# A nanobody along the edge of a thioesterase-like protein

Let's begin with a glutamate. It sat on a strand of our target, a fluoroacetyl-CoA-specific thioesterase-like domain-containing protein from the Terrabacteria group, offering its charged side chain as a hydrogen-bond acceptor. The binder facing it was a 112-residue nanobody.

Here is the target: MLSAGTTNTEEIMVSDSNTALSMGSGTLRVFATPAMIALMEGTAAQSVEPLLEKGQTTVGTEISIKHVSASPVGAHIRCESTLTEVNDRALTFEVKAYDNAGLIGEGTHHRFIVDAAKFYKKATGKLA

And here is the starting nanobody: EVQLVESGGGLVQAGGSLRLSCVASGIDVSRSSLAWYRQPPGNERDWVATINSVMISYADSVKGRFTVSRDNAKNTLYLQMNSLEPEDTATYYCWDFKNKIWGQGTLVTVSS

Co-folded model of the target and the binder:
């Protein structure tokens, strides 16, 4: 049942595939801010996906986070999402990421429940 | 109960390829954070690769040679190992981060 308090956790190790250097978002071999954001968004999306009605999914509408500490290659990253508000089809999440030394990022993420096929068809209609 | 069962290990010549499988029960591989680790003889377990619902990461020592993947219909995690080197000799383990469960391991021996 979709309700406030729903949580999820995703984990990954920092490697060259997700550093700022490799993703082009910076010059250092540290966990990239866009990689952390992707992890946060995916963790939140997955937390609710199995609770939706058939044919539904969620799409991201906003993310606002701070990335407050760097994590080197080899660091263990743990990301947590908490669904804090359900307002009809609008979902609000708290997202947090940690490495082995503590919190590395946190913020708020918003998603919206849509019919997957209809939403995609509308998007591809822009190419008409 | 959660179980992870590795298979596919064996003896292979340097430069060869091998695919390992980790069949899971009690969890949904498509929604889990899972990893491959390996333990060389007489050494500690080393991280090899991690896959979750968002992204995949690899240890530097295997990047470009190893590929992790999964088959959701079979609830199975794979490790495709190419360009194998004698240093890749180890017992390979599947790990579930959430439940903190190891599989039994599968031995890979790479001969020179």
């Amino acid at each position: 049942m979709l309700s406030a308090g729903t949580t999820n956790t995703e984990e990954i190790m920092v490697s060259d595939s997700n550093t700022a250097l490799s993703m082009g978002s910076g010059t250092l071999r540290v966990f990239a801010t866009p990689a952390m954001i992707a992890l946060m968004e995916g963790t939140a999306a997955q937390s609710v996906e199995p609770l939706l009605e058939k044919g539904q999914t969620t799409v991201g509408t906003e993310i606002s986070i701070k990335h407050v500490s760097a994590s080197p290659v080899g660091a263990h990253i743990r990301c947590e999402s908490t669904l804090t508000e359900v307002n009809d089809r609008a979902l609000t999440f708290e997202v947090k990421a940690y490495d082995n030394a503590g919190l590395i990022g946190e913020g708020t993420h918003h998603r919206f429940i849509v019919d997957a096929a209809k939403f995609y068809k509308k998007a591809t209609g822009k190419l008409a | 109960e959660v179980q992870l069962v590795e298979s596919g290990g064996g003896l292979v010549q340097a430069g060869g390829s091998l695919r390992l499988s980790c069949v899971a029960s009690g969890i949904d591989v498509s929604r889990s954070s899972l990893a491959w680790y390996r333990q060389p003889p007489g050494n500690e377990r080393d991280w090899v690769a991690t896959i979750n619902s968002v992204m995949i990461s690899y240890a530097d020592s295997v990047k470009g040679r190893f590929t992790v993947s999964r088959d959701n219909a079979k609830n199975t995690l794979y490790l495709q190992m190419n360009s194998l080197e004698p240093e890749d000799t180890a017992t390979y383990y599947c790990w579930d981060f959430k439940n903190k469960i190891w599989g039994q391991g599968t031995l890979v021996t790479v001969s020179s």

Every structure and outcome you will meet was computed from a model of the interface, and none was measured. Numbering is sequential along each chain, with no antibody scheme applied.

Our glutamate was the target's E10, on a strand continuing through E11, I12 and M13 into a loop. Alongside lay a helical surface that included A35, A38, L39, G42 and Q46. The nanobody approached mainly with CDR2, helped by CDR1, CDR3 and a little framework. Each trial mutated the best nanobody so far, which we'll call the baseline.

## Trial 1: T50I+F97E

In the binder's CDR2, T50 rested against the target's I12, while F97 in CDR3 lay against E11 and H76. The T50I+F97E pair weakened predicted affinity.

I50 spread across the target's E11, I12 and M13, but E97 put a negative charge beside E11, and the binder's S33 lost its hydrogen bond to E10. Repulsion was a plausible cause, though we couldn't separate it from the extra bulk at position 50.

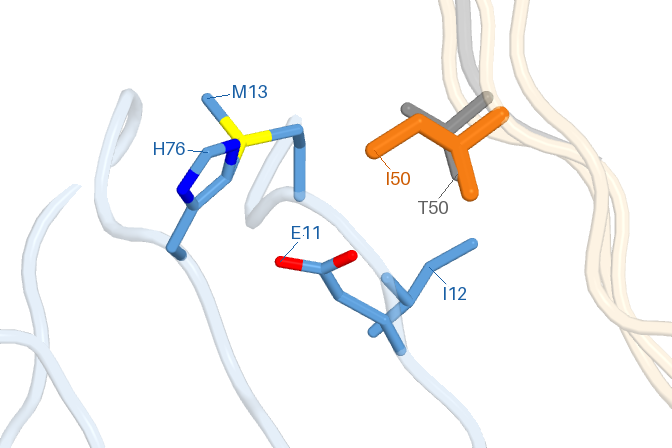
T50I near the target's E11, I12 and M13, with the old side chain gray, the new one orange and target residues blue. Each close-up shows one of several predicted models, with close polar atoms joined by dashes; only those that persist from model to model count as bonds in the text.

## Trial 2: S57T

The binder's S57, in CDR2, touched the target's I12 and hydrogen-bonded to the backbone of M13. In the S57T variant, the modelled hold on the target was weaker.

No reliable binding arrangement emerged. Threonine kept the hydroxyl, so perhaps its added methyl group was awkward this close to the strand.

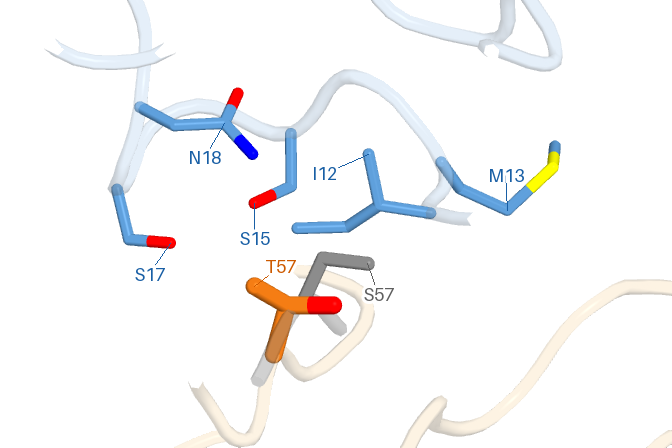
S57T beside the target's I12, M13 and S17.

## Trial 3: Y58F

Next door, the binder's Y58 only grazed the target's S15. Removing its hydroxyl with Y58F neither helped nor hurt predicted binding appreciably.

F58 grazed S15 in the same way, suggesting that the hydroxyl had contributed little. We kept the starting design.

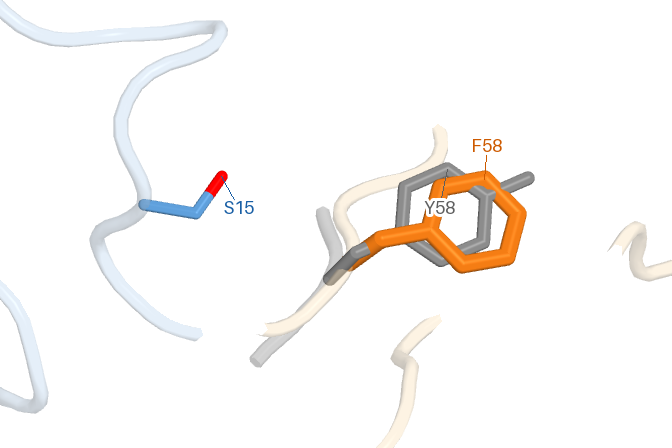
Y58F next to the target's S15.

## Trial 4: V54I+M55P

These CDR2 residues covered a nonpolar patch of the target, V54 against A38, L39 and G42, and M55 against I12, A35 and L39. Relative to the baseline, predicted binding deteriorated sharply with V54I+M55P.

The complex could not be modelled with confidence. Isoleucine may have crowded the helix, or proline may have bent the loop while giving up methionine's reach.

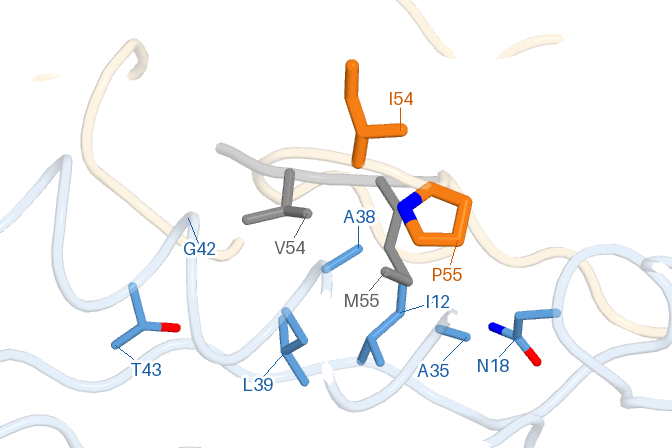
V54I+M55P laid onto the baseline's pose, near the target's I12, A35, A38, L39 and G42.

## Trial 5: S57N

We returned to the binder's S57, with its contact to the target's I12 and its bond to the M13 backbone. S57N lowered the computed affinity.

N57 kept the bond but lost I12, and the binder's R31 stopped packing against Q46 and P50. New contacts, from the binder's W47 to S15 and S53 to Q46, evidently didn't compensate. As with threonine, a larger side chain seemed to fit less well than serine.

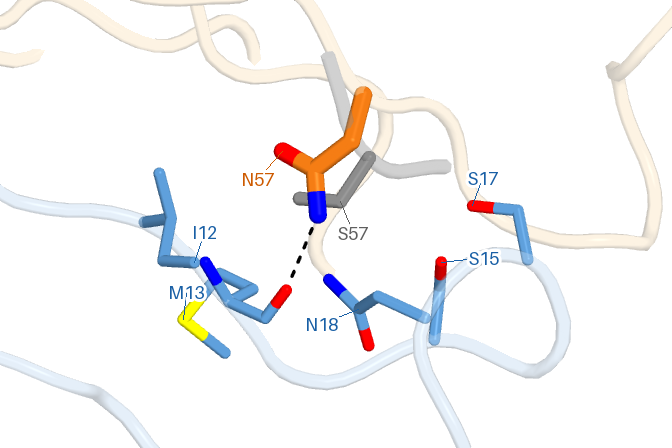
S57N beside the target's I12, M13 and S15.

## Trial 6: S53K

Now to our glutamate, the target's E10, which accepted a hydrogen bond from S53 in the binder's CDR2. In the S53K variant, the predicted hold was far weaker.

You might have expected a salt bridge, but no dependable complex appeared. This was a single mutation, and it suggested that the spot suited a short hydroxyl side chain, which an opposite charge on a long arm couldn't replace.

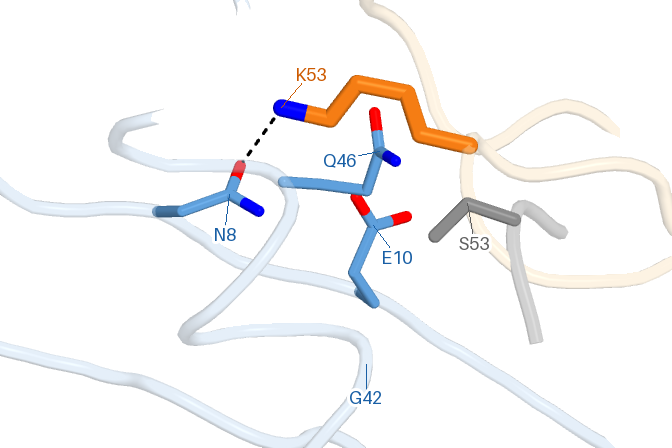
S53K near the target's E10, G42 and Q46.

## Trial 7: S33A+F97L

S33, in the binder's CDR1, hydrogen-bonded to the target's E10 and to the backbone of E11, while F97 leaned on E11 and H76. When evaluated, S33A+F97L hurt predicted binding badly.

The nanobody's position became uncertain. Alanine removed a bonding hydroxyl and leucine removed a flat ring, and either loss could have mattered.

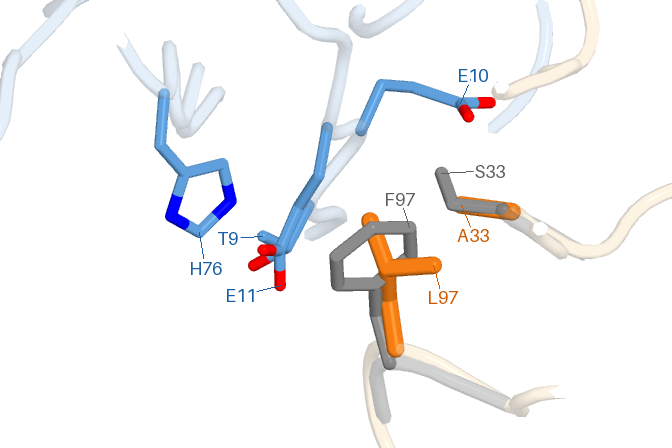
S33A+F97L laid onto the baseline's pose, near the target's E10, E11 and H76.

## Trial 8: S53G+I56L

The binder's S53 bonded to the target's E10, and I56, also in CDR2, made a backbone hydrogen bond with S17. Against the baseline, modelled binding fell steeply with S53G+I56L.

There was no trustworthy structure to read. Leucine could in principle keep a backbone bond, whereas glycine had no hydroxyl for E10. That made S53G the likelier culprit, although it wasn't tested alone.

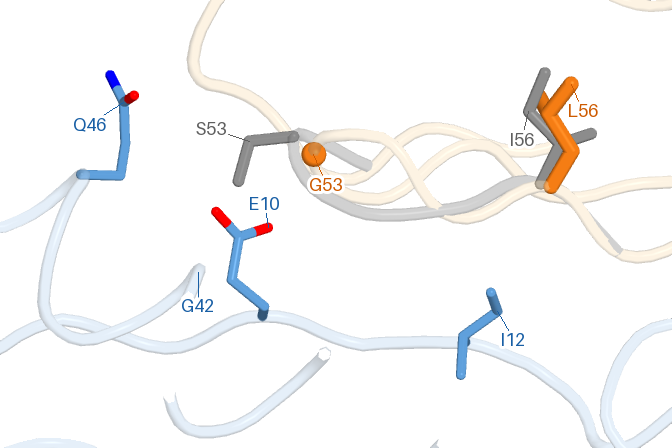
S53G+I56L laid onto the baseline's pose, near the target's E10, I12 and Q46.

## Trial 9: S33Y+S57F

Both binder serines lay along the target's strand, S33 at E10 and E11, and S57 at I12 and M13. S33Y+S57F greatly weakened predicted affinity.

No convincing binding mode remained. Serine can bond to a backbone at very close range, and a ring in either place may have pushed the chains apart.

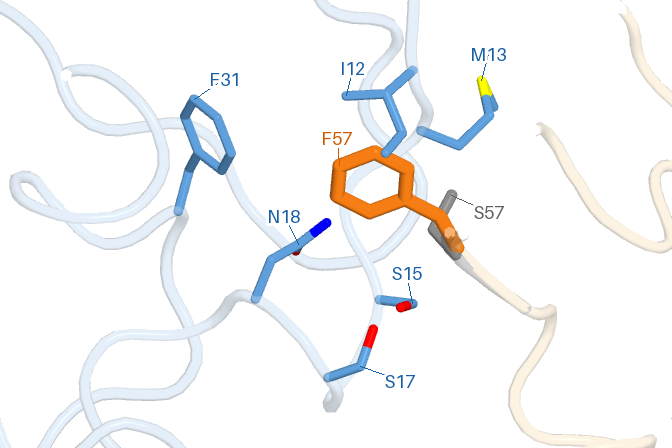
S57F laid onto the baseline's pose, near the target's I12, M13 and S17.

## Trial 10: S33H+M55F

Here we had the binder's S33, bonded to the target's E10 and E11, and M55, nestled against I12, A35 and L39. In the S33H+M55F variant, the computed hold was much weaker.

The model offered no clear placement. Histidine can hydrogen-bond and phenylalanine is nonpolar, so the trouble may have been shape, with rigid rings replacing a compact serine and a flexible methionine.

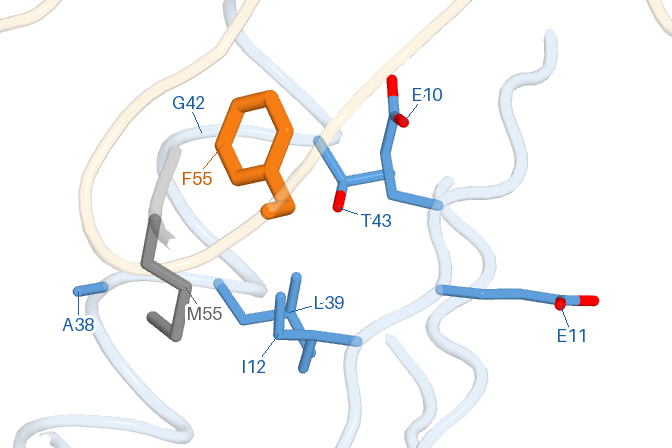
M55F near the target's I12, A38 and L39.

## Trial 11: R31S+V54F

R31, in the binder's CDR1, bonded to the backbone of the target's Q46 and lay against Q46 and P50, while V54 sat on A38, L39 and G42. R31S+V54F was evaluated next and severely hurt predicted binding.

The docking was too uncertain to interpret. Serine probably lacked arginine's reach, and phenylalanine may have been too large where valine had fitted against the helix.

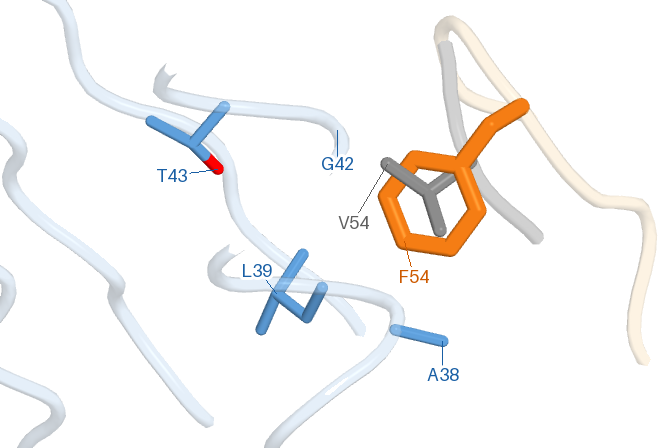
V54F facing the target's A38, L39, G42 and T43.

## Trial 12: R31Y+F97Q

The binder's R31 reached the target's Q46 and P50, and F97 covered E11 and H76. Relative to the baseline, expected binding deteriorated greatly with R31Y+F97Q.

We had no reliable contacts to inspect. Tyrosine may have been a poor stand-in for a long, flexible arginine, or glutamine for a broad aromatic face.

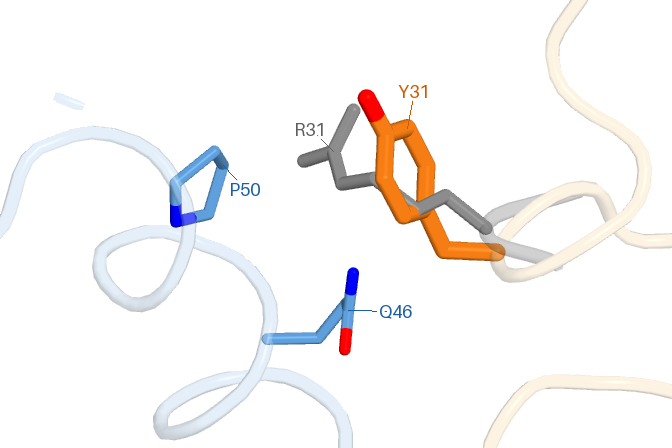
R31Y laid onto the baseline's pose, beside the target's Q46 and P50.

## Trial 13: R31K+N52S

Again the binder's R31, at the target's Q46 and P50, was mutated, now with CDR2's N52, which touched E10 and bonded to the E11 backbone. R31K+N52S cut predicted affinity sharply.

These looked like gentle swaps, yet the complex lost its well-defined arrangement. Lysine kept the charge without arginine's flat bonding group, and serine may have fallen short of the strand. We couldn't apportion the blame.

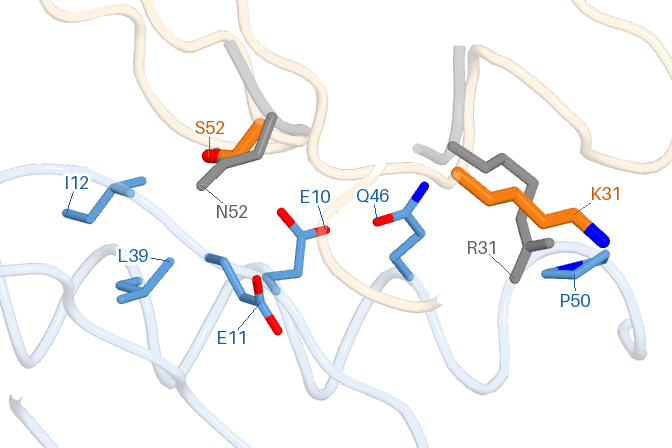
R31K+N52S near the target's E10, E11, Q46 and P50.

## Trial 14: Y58V

We came back to the binder's Y58 and its glancing contact with the target's S15. In the Y58V variant, the predicted hold was stronger, and this became the baseline.

V58 formed a backbone hydrogen bond with S15. Elsewhere, the binder's W47 gained contact with S15, S53 with Q46, and M55 with A38. Since phenylalanine had changed little, shedding the ring probably let CDR2 settle closer, perhaps helped by valine's preference for an extended backbone.

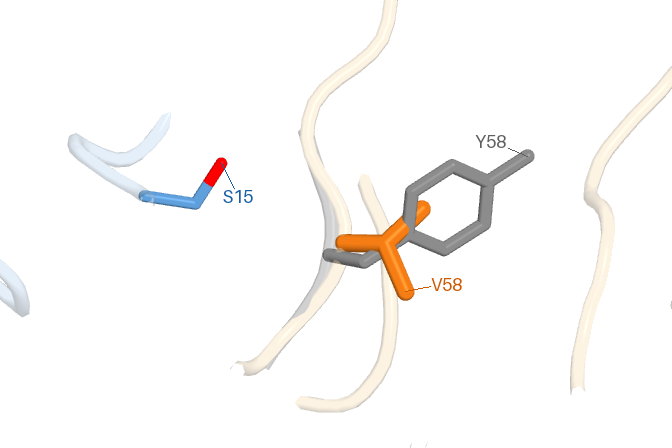
Y58V next to the target's S15.

## Trial 15: S30E+F97Y

S30, in the binder's CDR1, only brushed the target's Q46, and F97 still lay against E11 and H76. On evaluation, S30E+F97Y helped predicted binding, so both mutations joined Y58V in the baseline.

E30 made no consistent contact with the target, and Y97 kept the same partners as phenylalanine. Preserving the ring presumably preserved the fit, but the contacts didn't explain the gain or show which mutation supplied it.

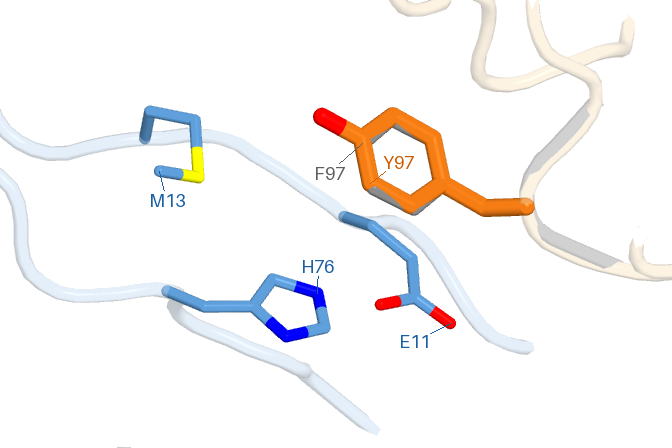
F97Y near the target's E11, M13 and H76.

## Trial 16: S53H+Y97R

The binder's S53 bonded to the target's E10 and touched Q46, while Y97 rested on E11 and H76. Compared with the baseline, modelled binding dropped steeply with S53H+Y97R.

No credible complex was obtained, although arginine might have paired with E11. Losing the serine or the tyrosine ring could each have been responsible, and both explanations agreed with earlier trials.

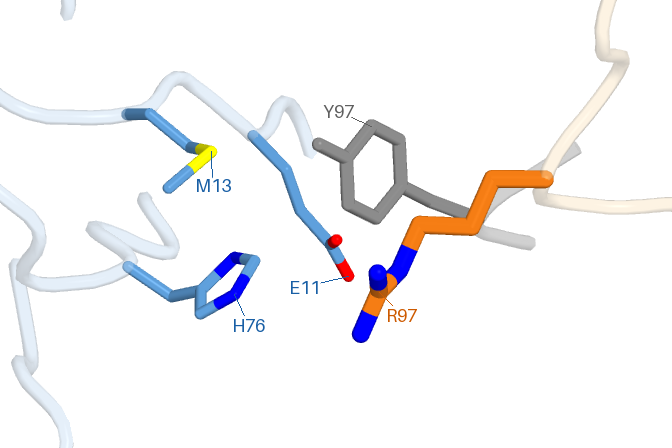
Y97R near the target's E11, M13 and H76.

## Trial 17: T50S+I56V

The binder's T50 leaned on the target's I12, and I56 made its backbone bond with S17. Trimming a carbon from each with T50S+I56V improved predicted affinity, and both were kept.

S50 now only skimmed I12 and M13, and V56 skimmed I12 and S17 without that bond. Meanwhile, the binder's framework D60 no longer sat close to the like-charged D16 of the target. Less crowding or less repulsion may have helped, but neither mutation was tested separately.

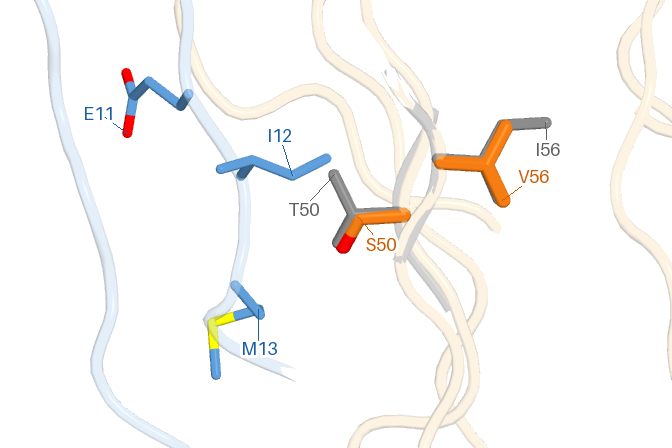
T50S+I56V near the target's E11, I12 and M13.

## What the target asked of a binder

The best design carried S30E+T50S+I56V+Y58V+F97Y. It had a confidently modelled interface and was predicted to bind far better than the start.

Its sequence was: EVQLVESGGGLVQAGGSLRLSCVASGIDVERSSLAWYRQPPGNERDWVASINSVMVSVADSVKGRFTVSRDNAKNTLYLQMNSLEPEDTATYYCWDYKNKIWGQGTLVTVSS

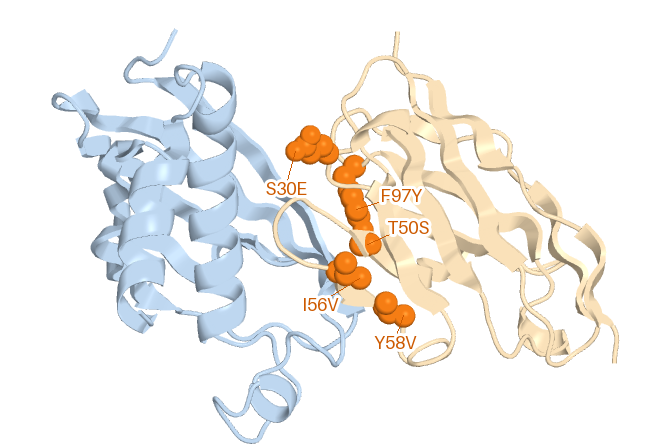
The whole final complex, with the target pale blue, the binder pale orange and side chains that differ from the start as orange spheres.

So what did the predictions favor? Along the target's strand, they favored small hydrogen-bonding side chains: the binder's S33 and S53 for E10, S33 and N52 for the E11 backbone, and S57 for the M13 backbone. The evidence was cleanest at 53 and 57, which were mutated alone.

On the target's helical surface, they favored the binder's modestly sized, nonpolar V54 and M55 around L39, with R31 reaching Q46 and P50. Over E11 and H76, they favored phenylalanine or tyrosine at binder position 97. These preferences all rested on paired mutations.

Around the edges, valine at binder position 58 was preferred to a ring, and smaller residues at 50 and 56 did well together. In the final model the framework helped too, with W47 against the target's M13 and salt bridges from D60 to R29 and from K63 to D16.

The predictions argued against enlarging the binder's strand-facing serines, putting rings at 54 or 55 or proline at 55, and placing a negative charge beside the target's E11. As for E10, they favored meeting it with short hydroxyl side chains over a long, positively charged one.